# Fitting a minibinder to a strand edge of leucine-responsive regulatory protein

An exposed β-strand poses two chemical problems at once. Its backbone needs hydrogen-bond partners in the proper register, while the side chains around it need compatible neighbours. At this site on leucine-responsive regulatory protein from Pseudomonadota, the strand and an adjacent helix mix greasy side chains with charged ones, so a binder has to accommodate both.

Target sequence: MFAIIDRTDLRLIRVLHADARLSVTALAERIGLSPNATAERMRRLQREGVIAGFTLRLDWAALGRGLIAFVEVKLDRTDGEVFDAFAAAVRDVAGIDECHMVAGGFDYLLKTRHADMAAYRAFLADALATLPGVRETRTYVVMEEVVAGGALPG

Starting binder, 70 residues long: GKKERMEKVAFDSMDYLYKLMLAKGLKGSIEVAMRKDGSITLKATTDKVDPEVERVVKNANETLERIFNQ

Modelled complex:
Amino acid sequence: MFAIIDRTDLRLIRVLHADARLSVTALAERIGLSPNATAERMRRLQREGVIAGFTLRLDWAALGRGLIAFVEVKLDRTDGEVFDAFAAAVRDVAGIDECHMVAGGFDYLLKTRHADMAAYRAFLADALATLPGVRETRTYVVMEEVVAGGALPG
Amino acid sequence: GKKERMEKVAFDSMDYLYKLMLAKGLKGSIEVAMRKDGSITLKATTDKVDPEVERVVKNANETLERIFNQ
């Protein structure tokens, strides 16, 4: 079910995407509305879930966690409950940035962040001891982040 | 143990290749696969053949196979 988004809503989203800390007054000026009309649109977009929330972006290298590894995980498919058990357990593993079930030659793709390869090795050993049903993993270290962020709609 | 030794060989080799490929400007990928039976393999693909990359991969996989069969 799609939310109904007009052209002004899109302008609002684009401006917020670039800088979510803008005052309502600054935001209103940029999209050509009154502050009250702007606030009402923001409230509606949040209420409808189009704006799912606000957070911050981090320089992970500055935080000492600049190594990114992708991990393909293949589960033992003979256990019909293994997918639910794996997904539940993944939520409790520190260091996992993203986890996606995929259709292909493996079952899950993880994006993980670490200080270095030794830290990744320790993470993987602990994760494999915790996560049920893992038959195979394949680790790919990220050489370069060419694009690291979502595109805006329309 | 055996598993721990194999993991060290694989990921130390991956770390070395990662740094080597960055230093030489080689493009490609480095992959470590860990399987349920305990086997571990290392693979690297580079845009230009590099003898040192090939040698590290070969030596790592020979060592991994040797440990695995102990």

All structures and outcomes described here were computed, and none was tested in the laboratory.

In the starting model, the binder's first strand paired with the target's, with binder Val32 and Met34 making backbone hydrogen bonds to target Thr139 and Thr137. The binder's first helix lay alongside, reaching from target Arg121 to Met143.

## Design 1: I30L, E31K and A33V

Together, I30L, E31K and A33V in the binder's strand reduced predicted binding. Originally, Ile30 rested on target Val141, Ala33 touched target Arg138, and Glu31 formed a salt bridge with that arginine. Lysine may have replaced attraction with repulsion, but the mutant could not be placed reliably, so the cause stayed uncertain. The starting design was retained.

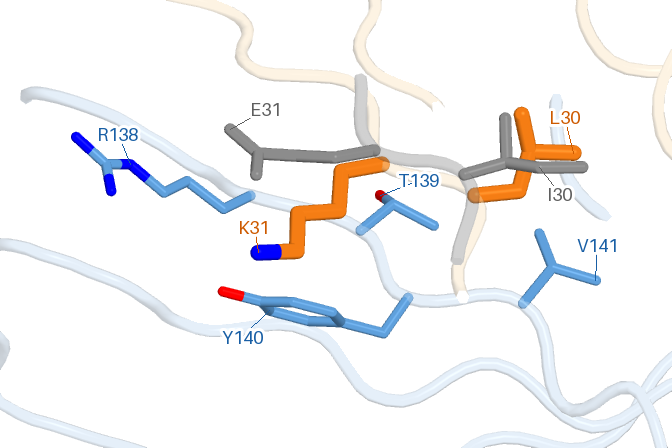
I30L and E31K near target Arg138, Tyr140 and Val141, with old side chains in gray, new ones in orange and target residues in blue. Dashes in these pictures mark polar contacts in a single prediction; the discussion ignores those that don't recur across predictions.

## Design 2: E7R, M34Q and K36N

With E7R, M34Q and K36N, predicted binding improved. In the binder's helix, Glu7 had only grazed target Arg121, whereas Arg7 lay against both Arg121 and Ala125. Binder Gln34 kept the strand's backbone bond to target Thr137. In the following loop, Asn36 kept a backbone bond to target Arg135 but gave up lysine's salt bridge to target Asp76. Added packing may have outweighed that loss, although no mutation could be credited alone. All three were carried forward.

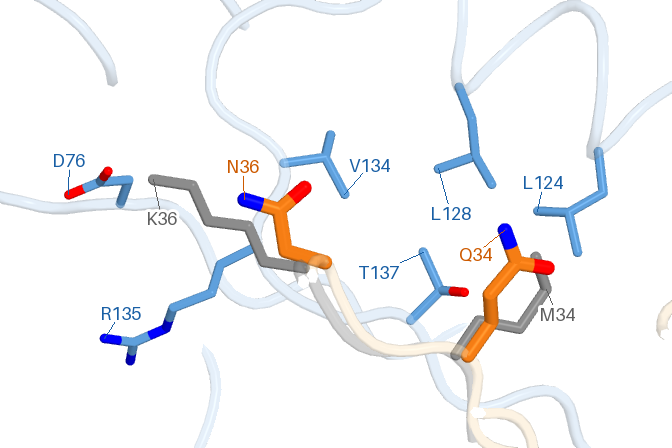
M34Q and K36N near target Asp76, Arg135 and Thr137.

## Design 3: K8F and P51E

The pair K8F and P51E improved predicted binding and became part of the best design so far. Binder Lys8 had held a positive charge close to target Arg121. Phenylalanine still leaned on that arginine, plausibly without the repulsion. Position 51, in the binder's second helix, had no lasting contact with the target before or after.

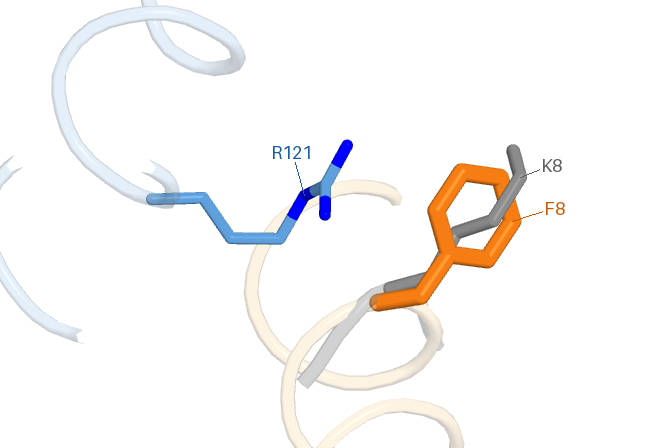
K8F beside target Arg121.

## Design 4: L22K, R35K and N36K

Introducing L22K, R35K and N36K left predicted binding essentially unchanged. Binder Lys22 met target Met143 as leucine had, presumably through its hydrocarbon stem, and position 35 stayed at the fringe. Lys36 lost asparagine's backbone hydrogen bond to target Glu136 and brought like charge near target Arg135, without an evident net cost. These mutations were not kept.

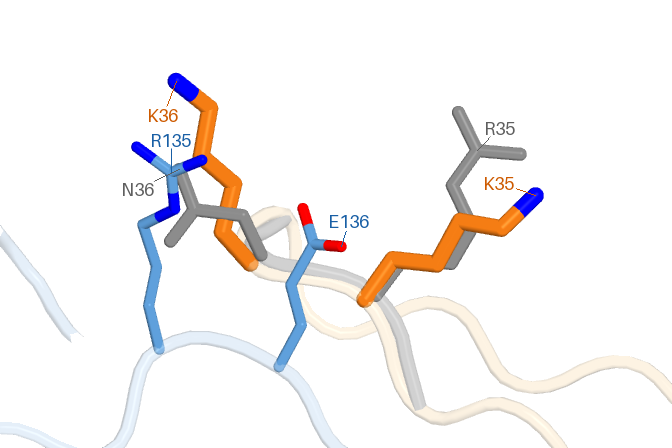
N36K and R35K beside target Arg135 and Glu136.

## Design 5: R7Y and A33V

R7Y and A33V reduced predicted binding and were dropped. Binder Tyr7 settled against target Arg121 and Ala125, which arginine only brushed in the best design so far, and Val33 reached target Glu136 as well as Arg138. Those added contacts did not explain the decline. One possible cost was that binder Lys43 now approached the similarly charged target Arg138.

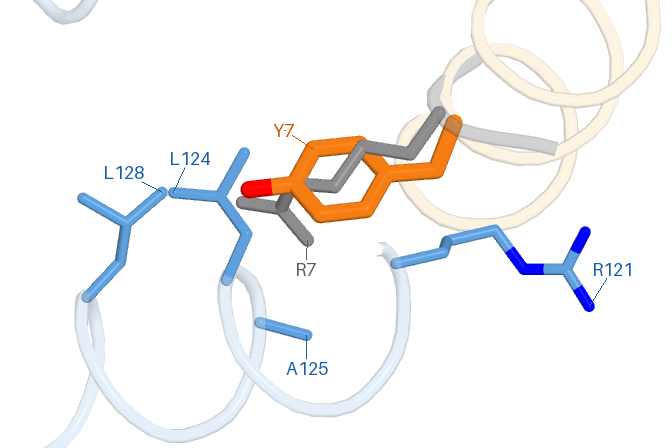
R7Y near target Arg121, Leu124, Ala125 and Leu128.

## Design 6: Y18K

On its own, Y18K in the binder's first helix improved predicted binding. Tyrosine had lain against target Leu67, Val141 and Met143. Lysine let go of Leu67, kept the others and added a hydrogen bond to the backbone of target Val142. Its carbon chain can cover a greasy surface while its amino group reaches a carbonyl, which probably suited this spot. Lys18 was carried forward.

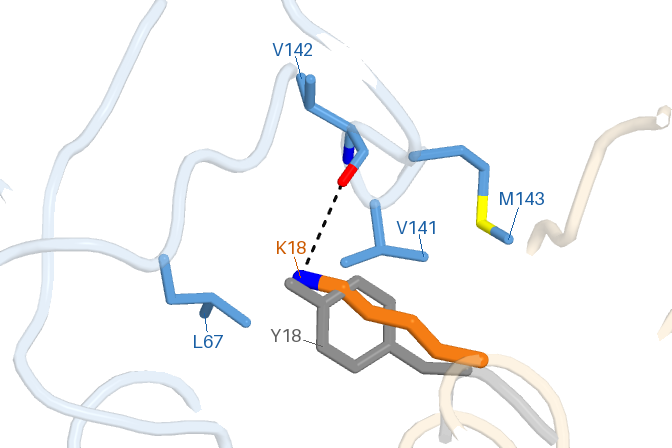
Y18K with target Leu67, Val141, Val142 and Met143.

## Design 7: F11M

The single mutation F11M sharply reduced predicted binding. From the binder's helix, Phe11 had contacted Met117, Tyr120, Arg121 and Leu124 on the target's helix and Thr139 on its strand. Methionine no longer reached Leu124 or Thr139. Being hydrophobic was apparently not enough, and the broad ring seemed necessary to span this patch. Phe11 stayed.

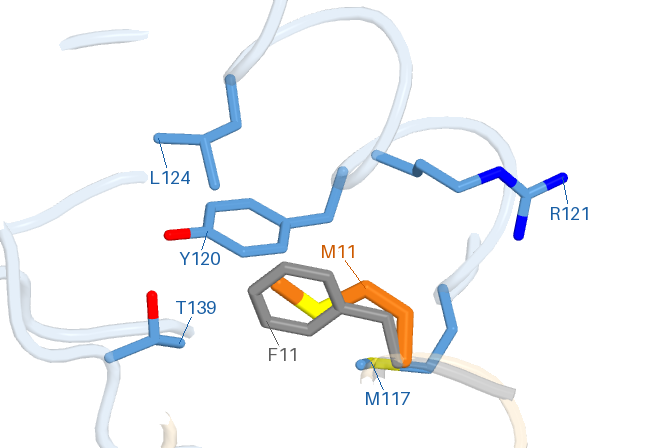
F11M among target Met117, Tyr120, Arg121, Leu124 and Thr139.

## Design 8: M14V and R35H

After M14V and R35H, predicted binding was greatly reduced. Binder Met14 had stretched from the helix across target Met117, Thr139 and Val141, and the shorter valine missed Thr139. Binder Lys18 and Ile30 also stopped packing against Val141, although Ile30 gained a backbone bond to it. His35 hardly met the target, so looser packing seemed the likelier cause. Neither mutation was kept.

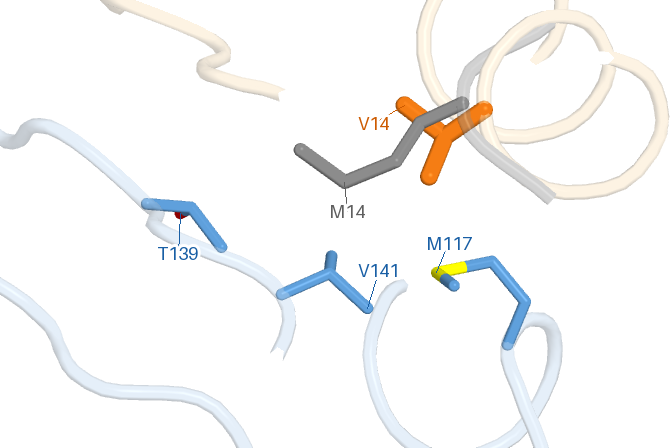
M14V with target Met117, Thr139 and Val141.

## Design 9: D15S and K18N

D15S and K18N, both in the binder's first helix, caused a large reduction in predicted binding. Ser15 kept little of aspartate's contact with target Met117. Asn18 only skimmed target Met143, losing lysine's packing on Val141 and its bond to Val142. Both replacements may have been too short, and both were discarded.

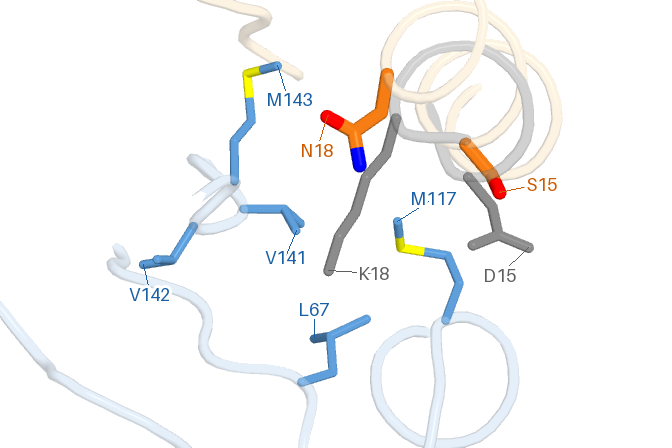
K18N and D15S near target Met117, Val141, Val142 and Met143.

## Design 10: F8M and L22Y

Combining F8M with L22Y reduced predicted binding. Binder Met8 still touched target Arg121, but Tyr22 failed to hold leucine's contact with target Met143, and binder Asn36 lost its hold on target Glu136. Either loss could have contributed. The best design so far stood.

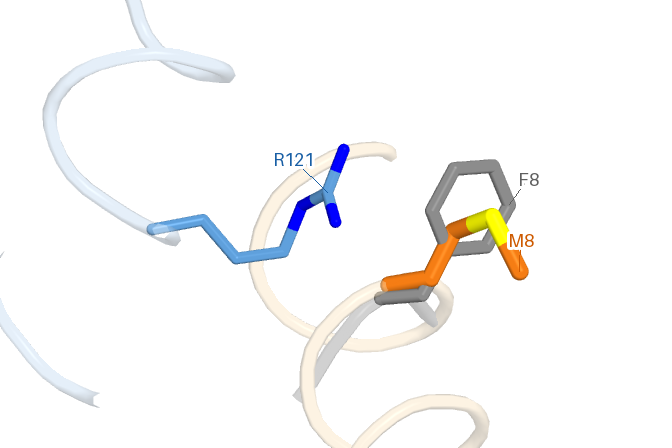
F8M beside target Arg121.

## Design 11: R7I and R35L

With R7I and R35L, predicted binding stayed about the same. Binder Ile7 rested on target Arg121 as arginine had. Leu35 removed a positive charge near target Arg138 but made only glancing contacts. Neither binder arginine appeared essential, though the replacements offered no advantage and were not adopted.

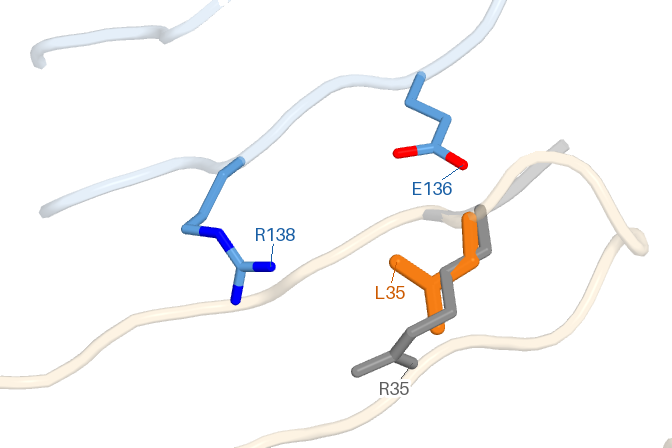
R35L near target Glu136 and Arg138.

## Design 12: F8Q, Q34H and R35D

F8Q, Q34H and R35D strongly reduced predicted binding. Binder Gln8 stayed against target Arg121, and His34 added a hydrogen bond to target Thr137. Asp35, however, traded like charge near target Arg138 for like charge near target Glu136. That repulsion, or the more polar residue at position 8, may have outweighed both the new bond and a new salt bridge from binder Asp12 to Arg121. The set was rejected.

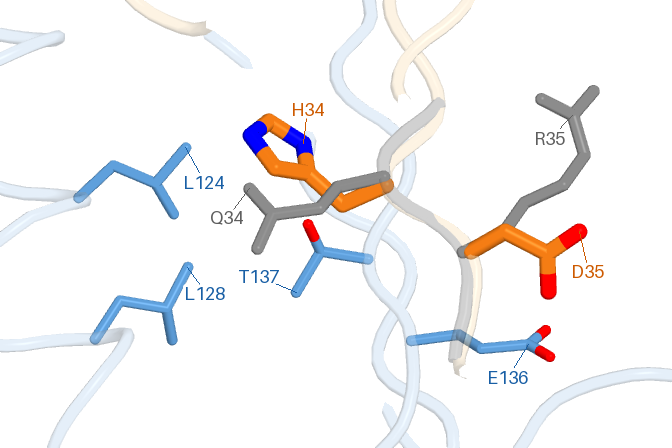
Q34H and R35D near target Glu136 and Thr137.

## Design 13: R7H, F8M and F11V

The helix mutations R7H, F8M and F11V left predicted binding much reduced and were abandoned. The replaced residues had all contacted target Arg121, and no trustworthy arrangement emerged for the mutant. Given the result of F11M, losing the Phe11 ring was a reasonable suspect, though it was not isolated here.

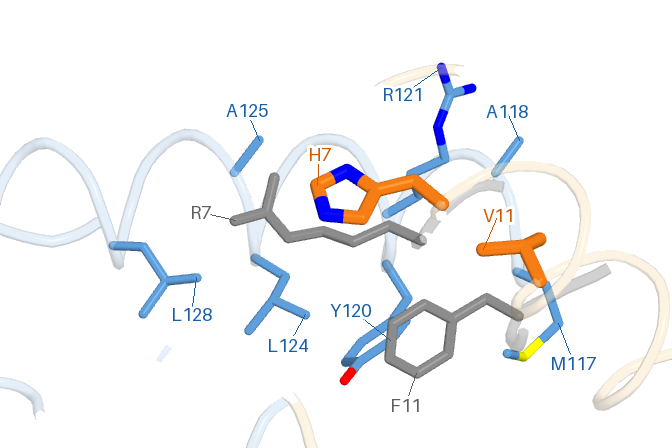
F11V and R7H near target Met117, Tyr120, Arg121 and Leu124.

## Design 14: K27M, Q34R and R35Q

When K27M, Q34R and R35Q were combined, predicted binding was severely reduced. Binder Lys27 had formed a salt bridge from a loop to target Glu144, which methionine cannot do, and Arg34 put a long, positive side chain at a strand-pairing position. The modelled complex was too uncertain to distinguish these explanations, and nothing was carried forward.

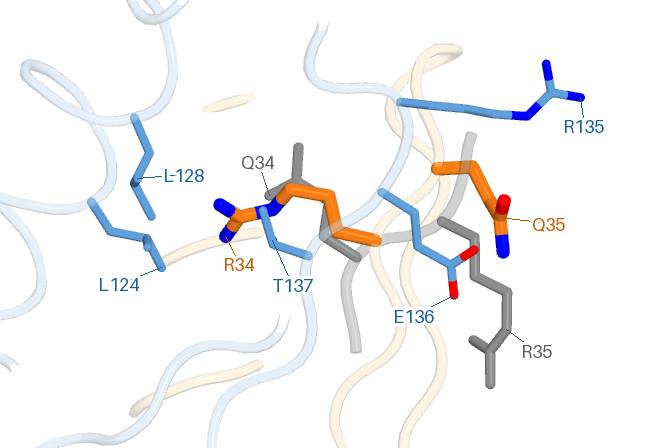
Q34R and R35Q near target Arg135, Glu136 and Thr137.

## Design 15: F8V and Q34E

F8V and Q34E improved predicted binding, and both were kept. Binder Val8 maintained contact with target Arg121, so a ring was not required there. Glu34 preserved the backbone bond to target Thr137, while binder Arg7 regained contact with target Ala125. A negative charge may have suited this arginine-rich site, but no new salt bridge appeared, and the contacts explained little of the gain.

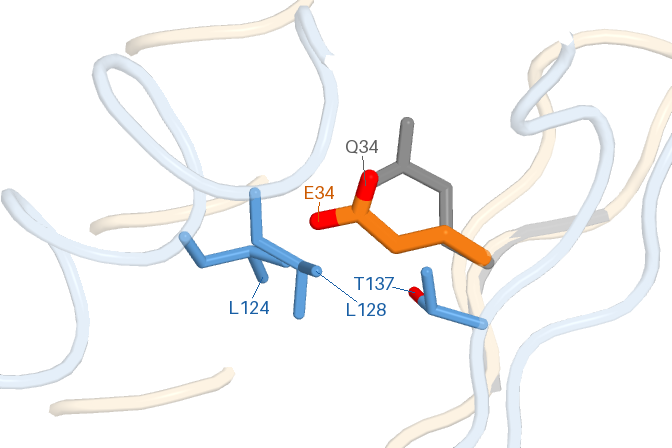
Q34E near target Leu124, Leu128 and Thr137.

## Design 16: M14K and E31M

M14K with E31M reduced predicted binding by a wide margin, and both were discarded. The mutant had no dependable placement on the target. Lysine brought charge to where binder Met14 had covered target Met117, Thr139 and Val141, while Met31 could not reproduce the salt bridge to target Arg138. Either could have been costly.

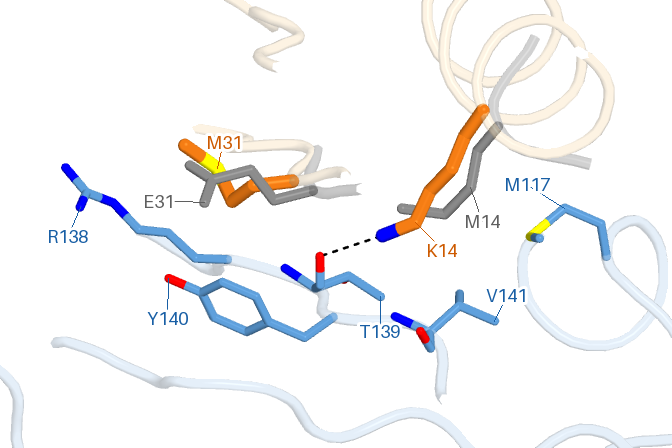
M14K and E31M near target Met117, Arg138, Thr139 and Val141.

## Design 17: F11M and V32S

Following F11M and V32S, predicted binding was heavily reduced. Binder Met11 again fell short of target Leu124 and Thr139. Ser32 kept the backbone bond to Thr139, but binder Met14, Ile30 and Glu31 each lost some packing. Since F11M had been damaging alone, serine's share was unclear. Neither was retained.

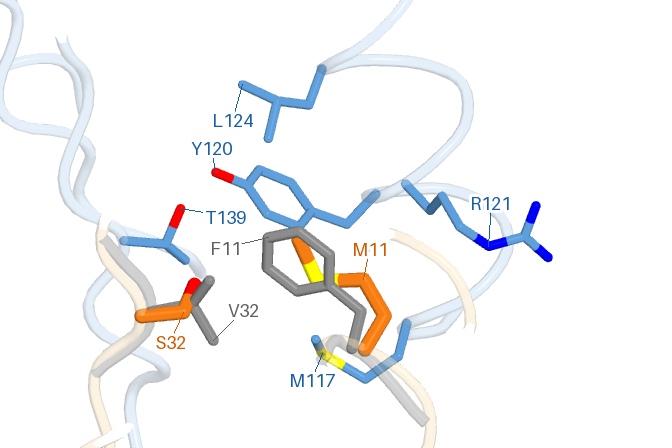
F11M and V32S among target Met117, Tyr120, Arg121, Leu124 and Thr139.

## The resulting binder

Design 15 was the best overall, with a confidently modelled interface and greatly improved predicted binding over the start. Its net mutations were E7R, K8V, Y18K, M34E, K36N and P51E.

Final sequence: GKKERMRVVAFDSMDYLKKLMLAKGLKGSIEVAERNDGSITLKATTDKVDEEVERVVKNANETLERIFNQ

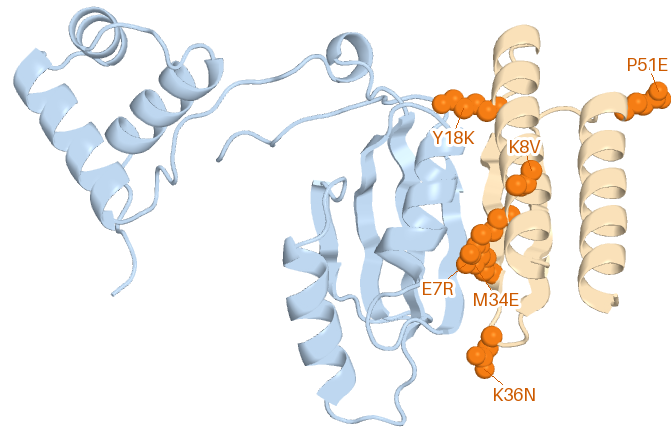
The final complex, with the target in pale blue, the binder in pale orange and side chains that differ from the start as orange spheres.

## What this target wants from a binder

The predictions favored a strand paired through the backbone of binder positions 32 and 34, beside a helix covering the target's hydrophobic surface. The clearest preferences were a broad aromatic ring at binder position 11 and a lysine at 18, able both to pack and to reach the backbone of target Val142. Combined mutations also pointed to a long, nonpolar methionine at 14 and a glutamate at 31 facing target Arg138. Position 8 accommodated phenylalanine or valine against target Arg121, and positions 7, 22 and 35 tolerated some substitutions.

The predictions disfavored replacing the ring at binder position 11. Less directly, they argued against shortening the side chains at 14 and 18, putting charge at 14, removing the salt bridges at 27 and 31, or placing an acid at 35 beside target Glu136.